The target was the cAMP-binding domain of CRP or of a regulatory subunit of cAMP-dependent protein kinases, from Tissierella.

Target sequence: MIQLDNFKSWRNISKETKEKFLKNSTYMEYTKGTVIYLESEQNPLIYLISSGYIVLSKTSIEGKEKYLYYLSTGDFINQCAIDGKLTATTAKVVSDASLISIDKDILLKLMKEDFELNLLILTSLTHIIRRSQRQILNLGIYNTSQRIASRLWKLSRDYGKKIDDYTLIDAPINQTDLSNMVGASRETVNRFLKELENKGIVILKGHSIIIIDRDRLLDYIN

Starting minibinder sequence: MKKIKRAFRRSLKTLKRLIKERLKRPRGRIGGELRPVKVDLEQLRPLVETVYRQHRRRVREDPEGTEEDLEELRREFEEMMEEVRELVRRQ

Backbone model:
Amino acid sequence: MIQLDNFKSWRNISKETKEKFLKNSTYMEYTKGTVIYLESEQNPLIYLISSGYIVLSKTSIEGKEKYLYYLSTGDFINQCAIDGKLTATTAKVVSDASLISIDKDILLKLMKEDFELNLLILTSLTHIIRRSQRQILNLGIYNTSQRIASRLWKLSRDYGKKIDDYTLIDAPINQTDLSNMVGASRETVNRFLKELENKGIVILKGHSIIIIDRDRLLDYIN
Amino acid sequence: MKKIKRAFRRSLKTLKRLIKERLKRPRGRIGGELRPVKVDLEQLRPLVETVYRQHRRRVREDPEGTEEDLEELRREFEEMMEEVRELVRRQ
């Protein structure tokens, strides 16, 4: 059952507003490998991720898909629908996921009635803006090894799970996904990951990456 | 000109793959029961139109672009729209 109280960002939202949100929402289930919405789609729904992992992407005029952000429980997607324009990105399901969808006009009405909900949505947008600005800087300054190391460090920060003294990146992110994120060939990414493993900084186990020493990983960035 | 046509065909190929992934049957709770949620053709039409218009503009701006080149793009766009219509019908 859907429990908005389980999301930290919703704890300051009144019980009345939470009930109105859920009453006007549709629970959605998606399997791995499906697409929630496509870039340039007419889609007035805004989604809250209840479980699972979603990646946002865009496709270049040359037909190449570029991954932008991984999002998970508690994150919103398609907030841009508020402006009434076509969707800005594709949203792909990278692990079985459940989401709560609500029509943008209904959400806007609830936001008008409860300023805390308004702040919740605005904060979700400011987080995306900050992530985008950091990515713009990284593309202009870092070499490929630095970008790979930076991405791993941030993934361990944002999705890391402590296992003894190590940090497991608890997201379904493989070497191909990493290649798409940093804009490097899979061969280049694999080669650098093996270098890190040989130095004892990471452990590569199947598709999983375990960070043994986050401080030494950070040294590659600086 | 060959680069523009190649990019258009690659974009349509990528879009077709993504549309197929979009049309895999998502399930929504309707009336208390999880059921497949269908995608309307009108939700998808702007995707194909956007790709077509972008490349049509490139051909028009290319000094070597001809009316035959524009007609070829239009034909491929219409074929893609028919394919999308069939995919939506079969969902």
């Amino acid at each position: 059952m859907i429990q908005l109280d389980n999301f930290k960002s919703w704890r300051n939202i009144s019980k009345e507003t939470k009930e109105k949100f859920l009453k006007n929402s549709t629970y959605m289930e998606y399997t791995k490998g499906t697409v929630i919405y496509l870039e340039s789609e007419q889609n007035p729904l805004i989604y809250l991720i209840s479980s699972g992992y979603i990646v946002l992407s865009k496709t270049s005029i040359e037909g190449k898909e570029k991954y932008l952000y991984y999002l998970s429980t508690g994150d919103f997607i398609n907030q841009c629908a508020i402006d009434g324009k076509l969707t800005a990105t594709t949203a792909k399901v990278v692990s079985d996921a459940s989401l709560i969808s609500i029509d943008k006009d209904i959400l806007l009405k609830l936001m008008k009635e409860d300023f805390e909900l308004n702040l919740l949505i605005l904060t979700s947008l400011t987080h995306i803006i900050r992530r985008s600005q950091r990515q713009i800087l990284n593309l202009g300054i870092y070499n490929t090894s630095q970008r790979i190391a930076s991405r791993l460090w941030k993934l361990s920060r944002d999705y890391g799970k402590k296992i003894d003294d190590y940090t497991l990146i608890d997201a379904p992110i493989n070497q191909t996904d990493l290649s798409n994120m940093v804009g490097a060939s899979r061969e280049t990414v694999n080669r650098f990951l093996k270098e890190l493993e040989n130095k004892g900084i990471v452990i590569l186990k199947g598709h999983s990456i375990i960070i043994i020493d986050r401080d030494r990983l950070l040294d590659y960035i600086n | 000109m060959k680069k523009i046509k190649r990019a258009f065909r690659r974009s349509l190929k990528t879009l077709k793959r993504l549309i197929k992934e979009r049309l895999k049957r998502p399930r929504g709770r309707i009336g208390g029961e999880l059921r497949p949620v269908k995608v309307d053709l009108e939700q998808l039409r702007p995707l194909v139109e956007t790709v077509y218009r972008q490349h049509r503009r490139r051909v028009r701006e290319d000094p070597e672009g001809t009316e035959e080149d524009l007609e070829e793009l239009r034909r491929e766009f219409e074929e893609m729209m028919e394919e999308v219509r069939e995919l939506v019908r079969r969902q």

All structures and changes in binding described here were computed, and none was confirmed by measurement.

When G28A was applied in the first trial, predicted binding strengthened. The glycine, in the binder's first strand, had only grazed target Y27 and M28, whereas the alanine rested against M28. Binder V37 lost its own contact with that methionine. A methyl group probably supplied a small nonpolar surface while steadying the strand, and this design became the running best.

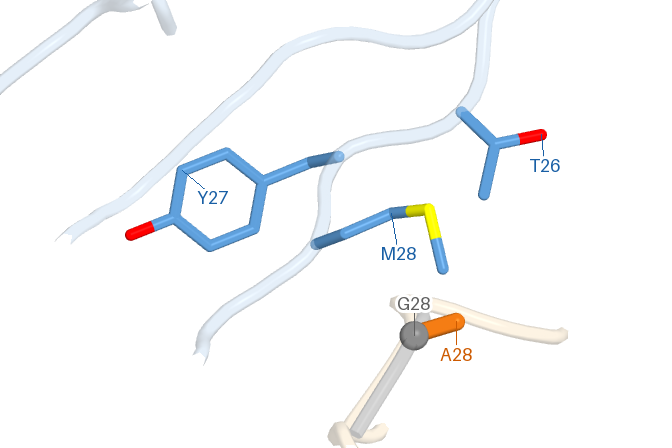
G28A beside target T26, Y27 and M28, with the old side chain in gray, the new one in orange and target residues in blue. Throughout, dashed lines are the polar contacts of just the one model drawn; a bond that most other predictions lack is treated as absent in the text.

Given R22W, P46L and R58D together, modelled binding dropped. R22, in the binder's first helix, had lain along target V35 to L38, hydrogen bonding to the I36 backbone and forming a salt bridge with E41. Tryptophan kept much of the packing but neither polar interaction. Binder L46 lost the proline's contact with target L86, and D58 gave up the arginine's salt bridge to target E62 and most of its contact with I61. The blame could not be divided among them.

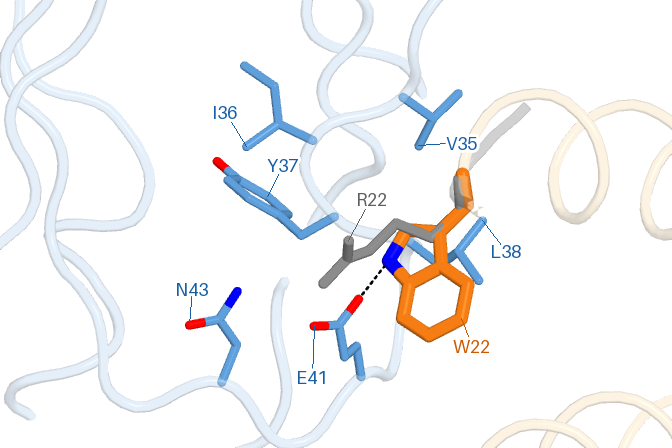
R22W with target V35, I36, Y37, L38 and E41.

T14Q, A28D and L34M greatly weakened predicted binding. Binder Q14 traded a hydrogen bond to the target's G63 backbone for one to E65, and the salt bridge from binder R17 to E65 disappeared. D28 no longer held target M28, and M34, in the second strand, lay against target E29 instead of Y27. Losing both nonpolar contacts along the target's strand may have been costly, though no mutation was isolated.

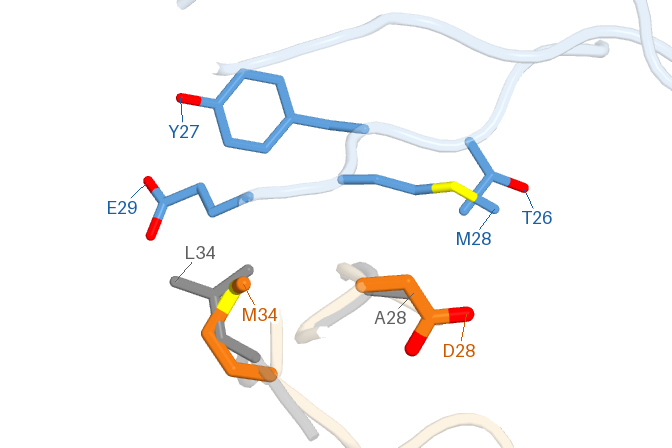
L34M and A28D near target T26, Y27, M28 and E29.

The computed call for L18Y was a loss. In the first helix, tyrosine kept the leucine's contact with target L38 and added packing and a hydrogen bond to E65. Earlier in that helix, however, binder A7, R10 and S11 lost contacts with target E62 and G63. The larger ring may have nudged the helix away from that loop, costing more than the new bond returned.

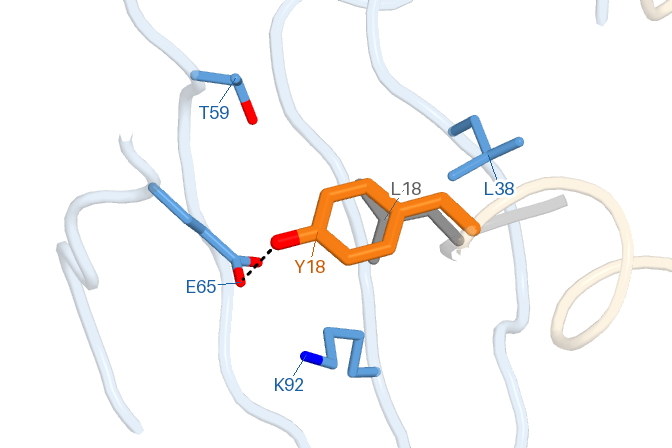
L18Y among target L38, T59, E65 and K92.

Checked in silico, the combination of R22Q, R29E and Q43H looked like a wash. Binder Q22 still touched target V35 and L38 and reached E41 with a hydrogen bond in place of the salt bridge, though it let go of I36 and Y37. E29 preserved the arginine's backbone pairing and packing with target Y27, as suits a contact that relies on the main chain. H43, in the second helix, kept its hold on target E41 but lost a backbone bond to Q42. The running best stayed as it was.

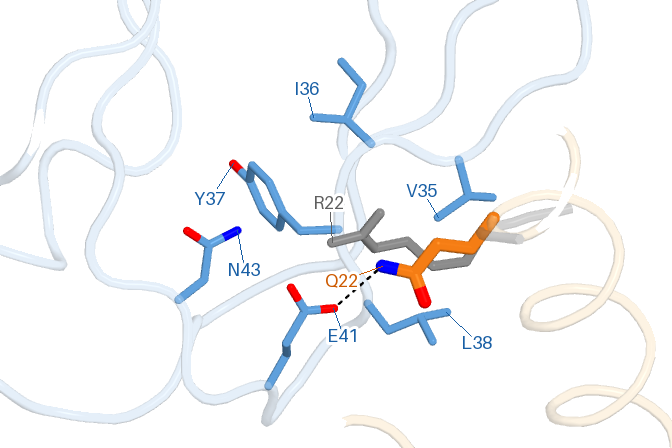
R22Q alongside target V35, I36, Y37, L38 and E41.

The L34N variant was predicted to bind more weakly than the running best. Leucine had leaned on target Y27, while asparagine made no lasting contact. Binder A28 also came off target M28, and binder Q43 off E41. A short polar amide is a poor partner for an aromatic ring, and the wider losses suggested that the leucine helped seat this part of the binder.

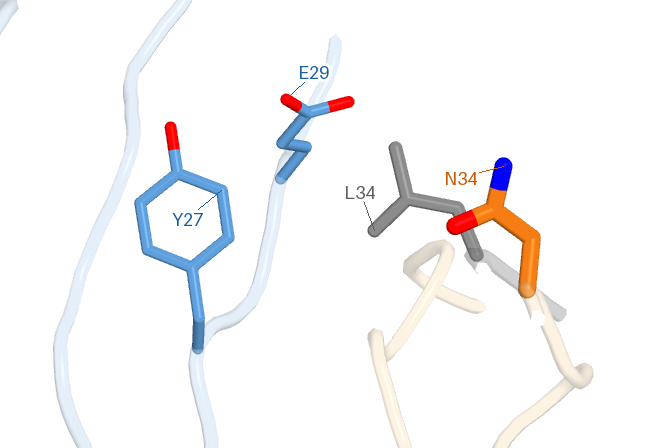
L34N near target Y27 and E29.

With P26L in place, the computed interaction weakened sharply. The proline, in the loop leading into the first strand, had nestled against target M28 and Y30. Leucine kept Y30 but exchanged M28 for T34, and binder Q43 lost its contacts with target E41 and Q42. Since leucine is also nonpolar, the likely cause was the loss of proline's compact shape and its restraint on the backbone.

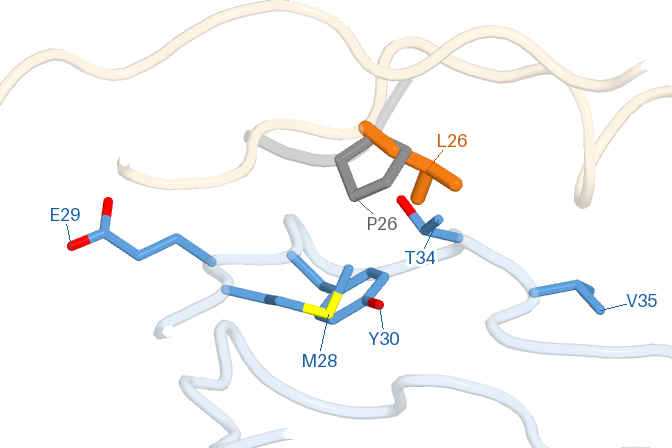
P26L with target M28, E29, Y30, T34 and V35.

Predicted binding rose given R35E, L47A and E76L. Binder positions 35 and 76 had no persistent target contact before or after. In the second helix, A47 gave up the leucine's contact with target L38 but retained its packing and backbone hydrogen bond with S40. Elsewhere, binder E21 gained target T34 and binder Q54 gained I61, while binder L18 slipped off L38. The smaller side chain might have let the helix settle, but the contacts did not single out a cause. All three mutations joined G28A in the new running best.

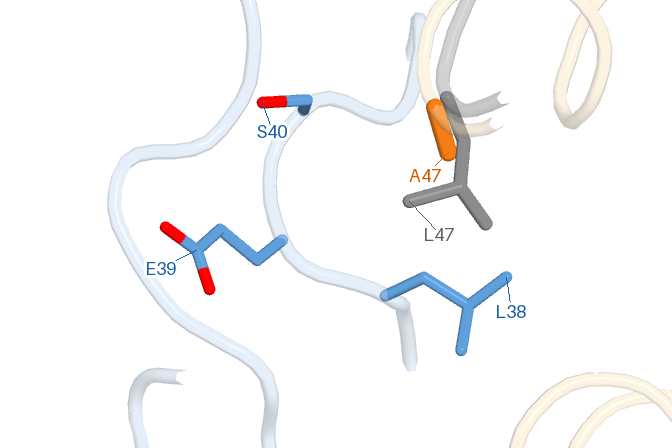
L47A beside target L38, E39 and S40.

R22S weakened modelled binding. Of the arginine's contacts, serine kept only target V35, losing I36, Y37, L38 and the salt bridge to E41. Binder L18 returned to target L38 and binder E21 paired with K92, but these did not compensate. Serine was presumably too short to span the loop as arginine, and to some extent glutamine, had done.

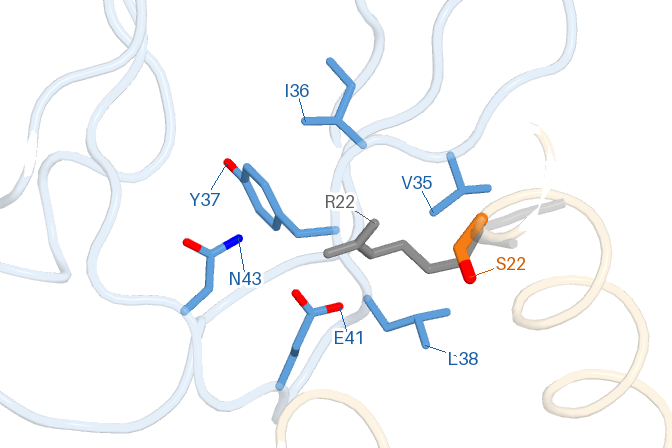
R22S facing target V35, I36, Y37, L38 and E41.

For A28W, Q43Y and Q54F, the prediction was a loss. Binder W28 lay against target T26 instead of M28, Y43 added target P44 to the glutamine's contacts, and F54 stayed on target I61. Meanwhile binder P26 lost target M28, and binder R29 and L34 stopped resting on Y27. Those losses clustered around the tryptophan, which suggested crowding at the paired strands, although the other mutations could have contributed.

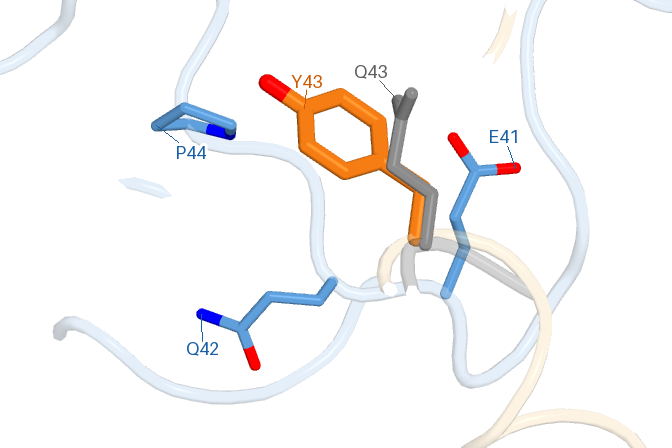
Q43Y next to target E41, Q42 and P44.

In silico, A28R, L34F and L44Y looked like a large downgrade. Binder R28 only brushed target Y27 to E29, and F34 lost the leucine's contacts with Y27 and E29. Y44 gained a firmer contact with target L38, but binder E21 and K24 left T34, and binder P26 left M28. Extra bulk at positions 28 and 34 may have disturbed the fit, though this trial could not separate the effects.

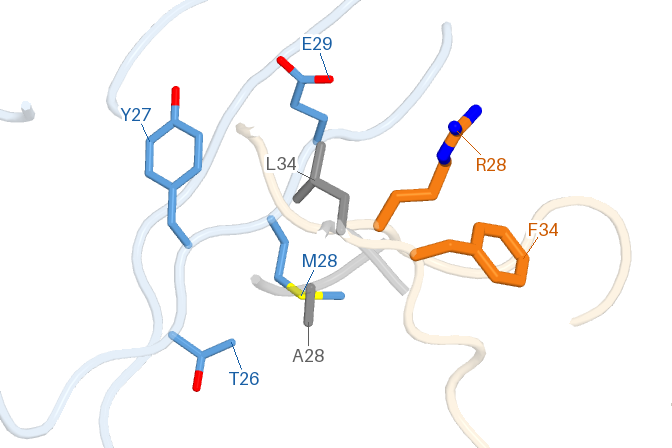
A28R and L34F near target T26, Y27, M28 and E29.

The variant carrying L15A, T50N and E64D was computed to bind on par with the running best. Binder L15 had hardly reached target L38, so alanine sacrificed little, and binder position 64 stayed out of contact. N50, in the second helix, kept the threonine's contact with target S40 and added a hydrogen bond to it. That bond brought no evident net benefit, perhaps because water could satisfy the same groups, and the mutations were not kept.

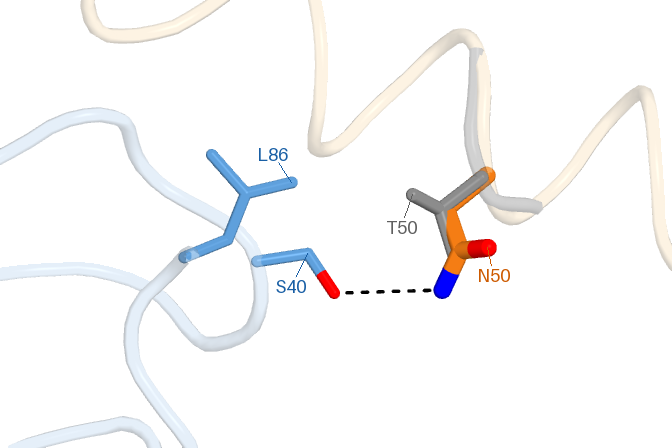
T50N with target S40 and L86.

When R58M was applied, predicted binding persisted essentially unchanged. Methionine, in the second helix, lay against target I61 as the arginine had, but could not form the salt bridge to E62. That ion pair apparently contributed little, and the running best kept its arginine.

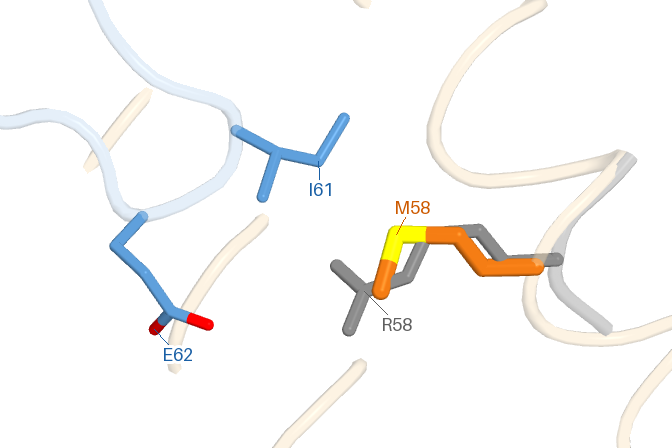
R58M beside target I61 and E62.

Modelled binding fell with R22N. Asparagine touched target V35 and hydrogen bonded to the backbone of V35 and I36, but did not reach Y37, L38 or E41. Glutamine, one carbon longer, had reached E41 and been tolerated alongside other mutations, whereas tryptophan, serine and asparagine all missed it and belonged to weaker designs. Length combined with a polar tip therefore seemed to matter here.

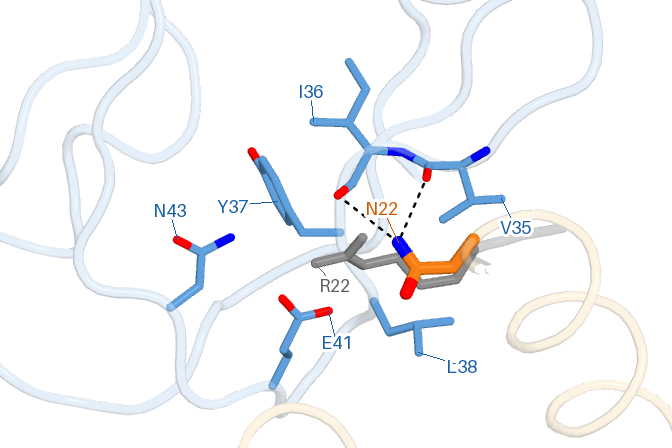
R22N along target V35, I36, Y37, L38 and E41.

R58H had no appreciable effect on predicted binding and was not carried forward. Histidine maintained the contact with target I61 without the salt bridge to E62, while binder Q54 drifted off I61. As with methionine, covering the isoleucine appeared to be enough.

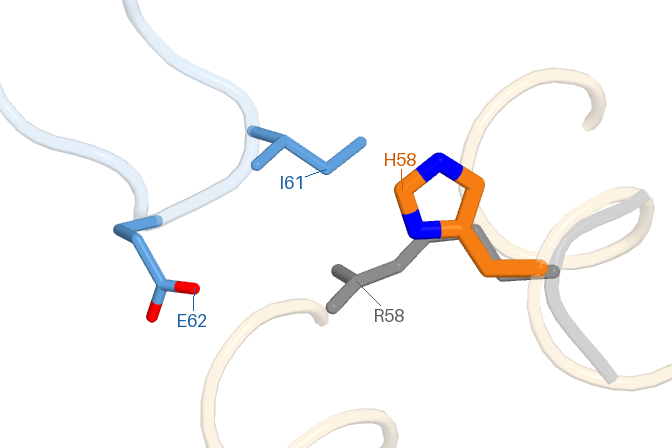
R58H next to target I61 and E62.

The computed verdict on L18W was a loss. In the running best, the leucine sat loosely among target V35, L38, T59, E65, T90 and K92. Tryptophan pressed against T59 and E65, but binder T14 lost its hydrogen bond to the G63 backbone and binder R17 its salt bridge to E65. Relief of the like-charge approach between binder R17 and target K92 did not rescue it. As with tyrosine, a large ring seemed to displace neighbouring interactions of the first helix.

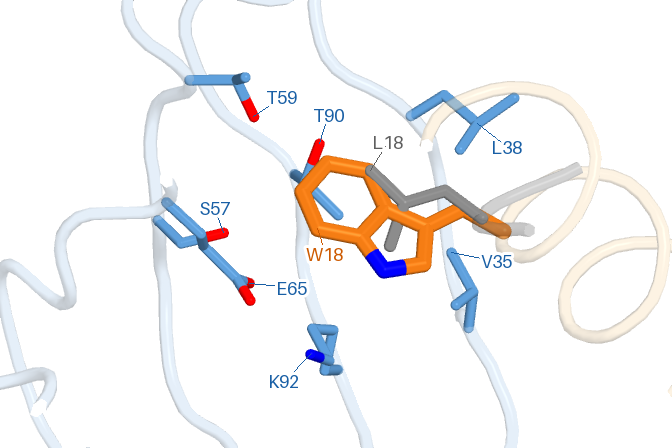
L18W among target V35, L38, T59, E65, T90 and K92.

A7F came out about even in silico. Phenylalanine, near the start of the first helix, rested on target E62 as alanine had, while binder Q54 lost target I61 and binder R58 lost its salt bridge to E62. A glutamate offers a large nonpolar ring little to bury, which may explain the lack of gain, and the alanine stayed.

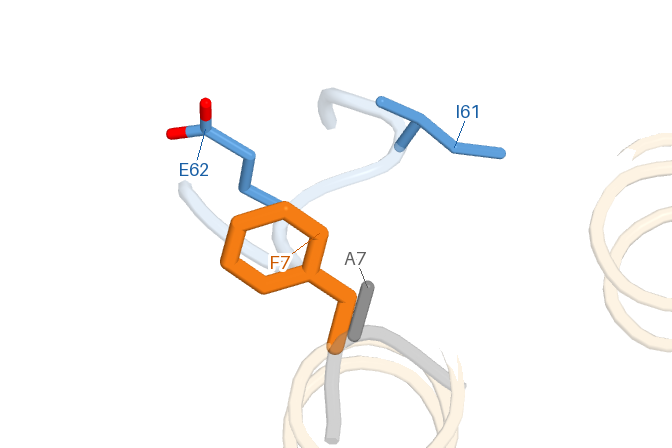
A7F near target I61 and E62.

The best design overall was the one from the eighth trial, carrying G28A, R35E, L47A and E76L. It was predicted to bind far better than the starting design, with a confidently modelled interface.

Final sequence: MKKIKRAFRRSLKTLKRLIKERLKRPRARIGGELEPVKVDLEQLRPAVETVYRQHRRRVREDPEGTEEDLEELRRLFEEMMEEVRELVRRQ

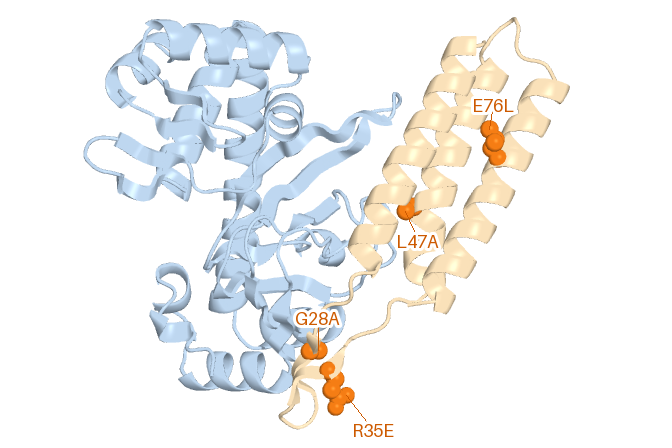
The whole final complex, with the target in pale blue, the binder in pale orange and side chains that differ from the start as orange spheres.

Taken together, the predictions favored a close fit along the target's Y27 to Y30 strand. Binder R27 and R29 supplied backbone pairing, supported by proline at 26, a small alanine at 28 against target M28, and leucine at 34 against Y27. Replacing that proline with leucine, or that leucine with asparagine, was harmful, and every design with a bulky or charged residue at 28 fared worse, though always in company with other mutations.

Across the target's V35 to E41 loop, the models favored a long side chain with a polar tip at binder position 22, with arginine making the fullest contact, and disfavored short polar ones. Alanine sufficed at binder position 47, against target S40. At binder position 18, leucine was preferred to large aromatics, which appeared to unsettle the first helix's polar contacts with target E62, G63 and E65. Binder position 58 accepted different side chains that covered target I61, with no evident need for a positive charge. Overall, the predictions favored preserving the backbone hydrogen bonds and snug nonpolar contacts over adding bulk or further polar bonds.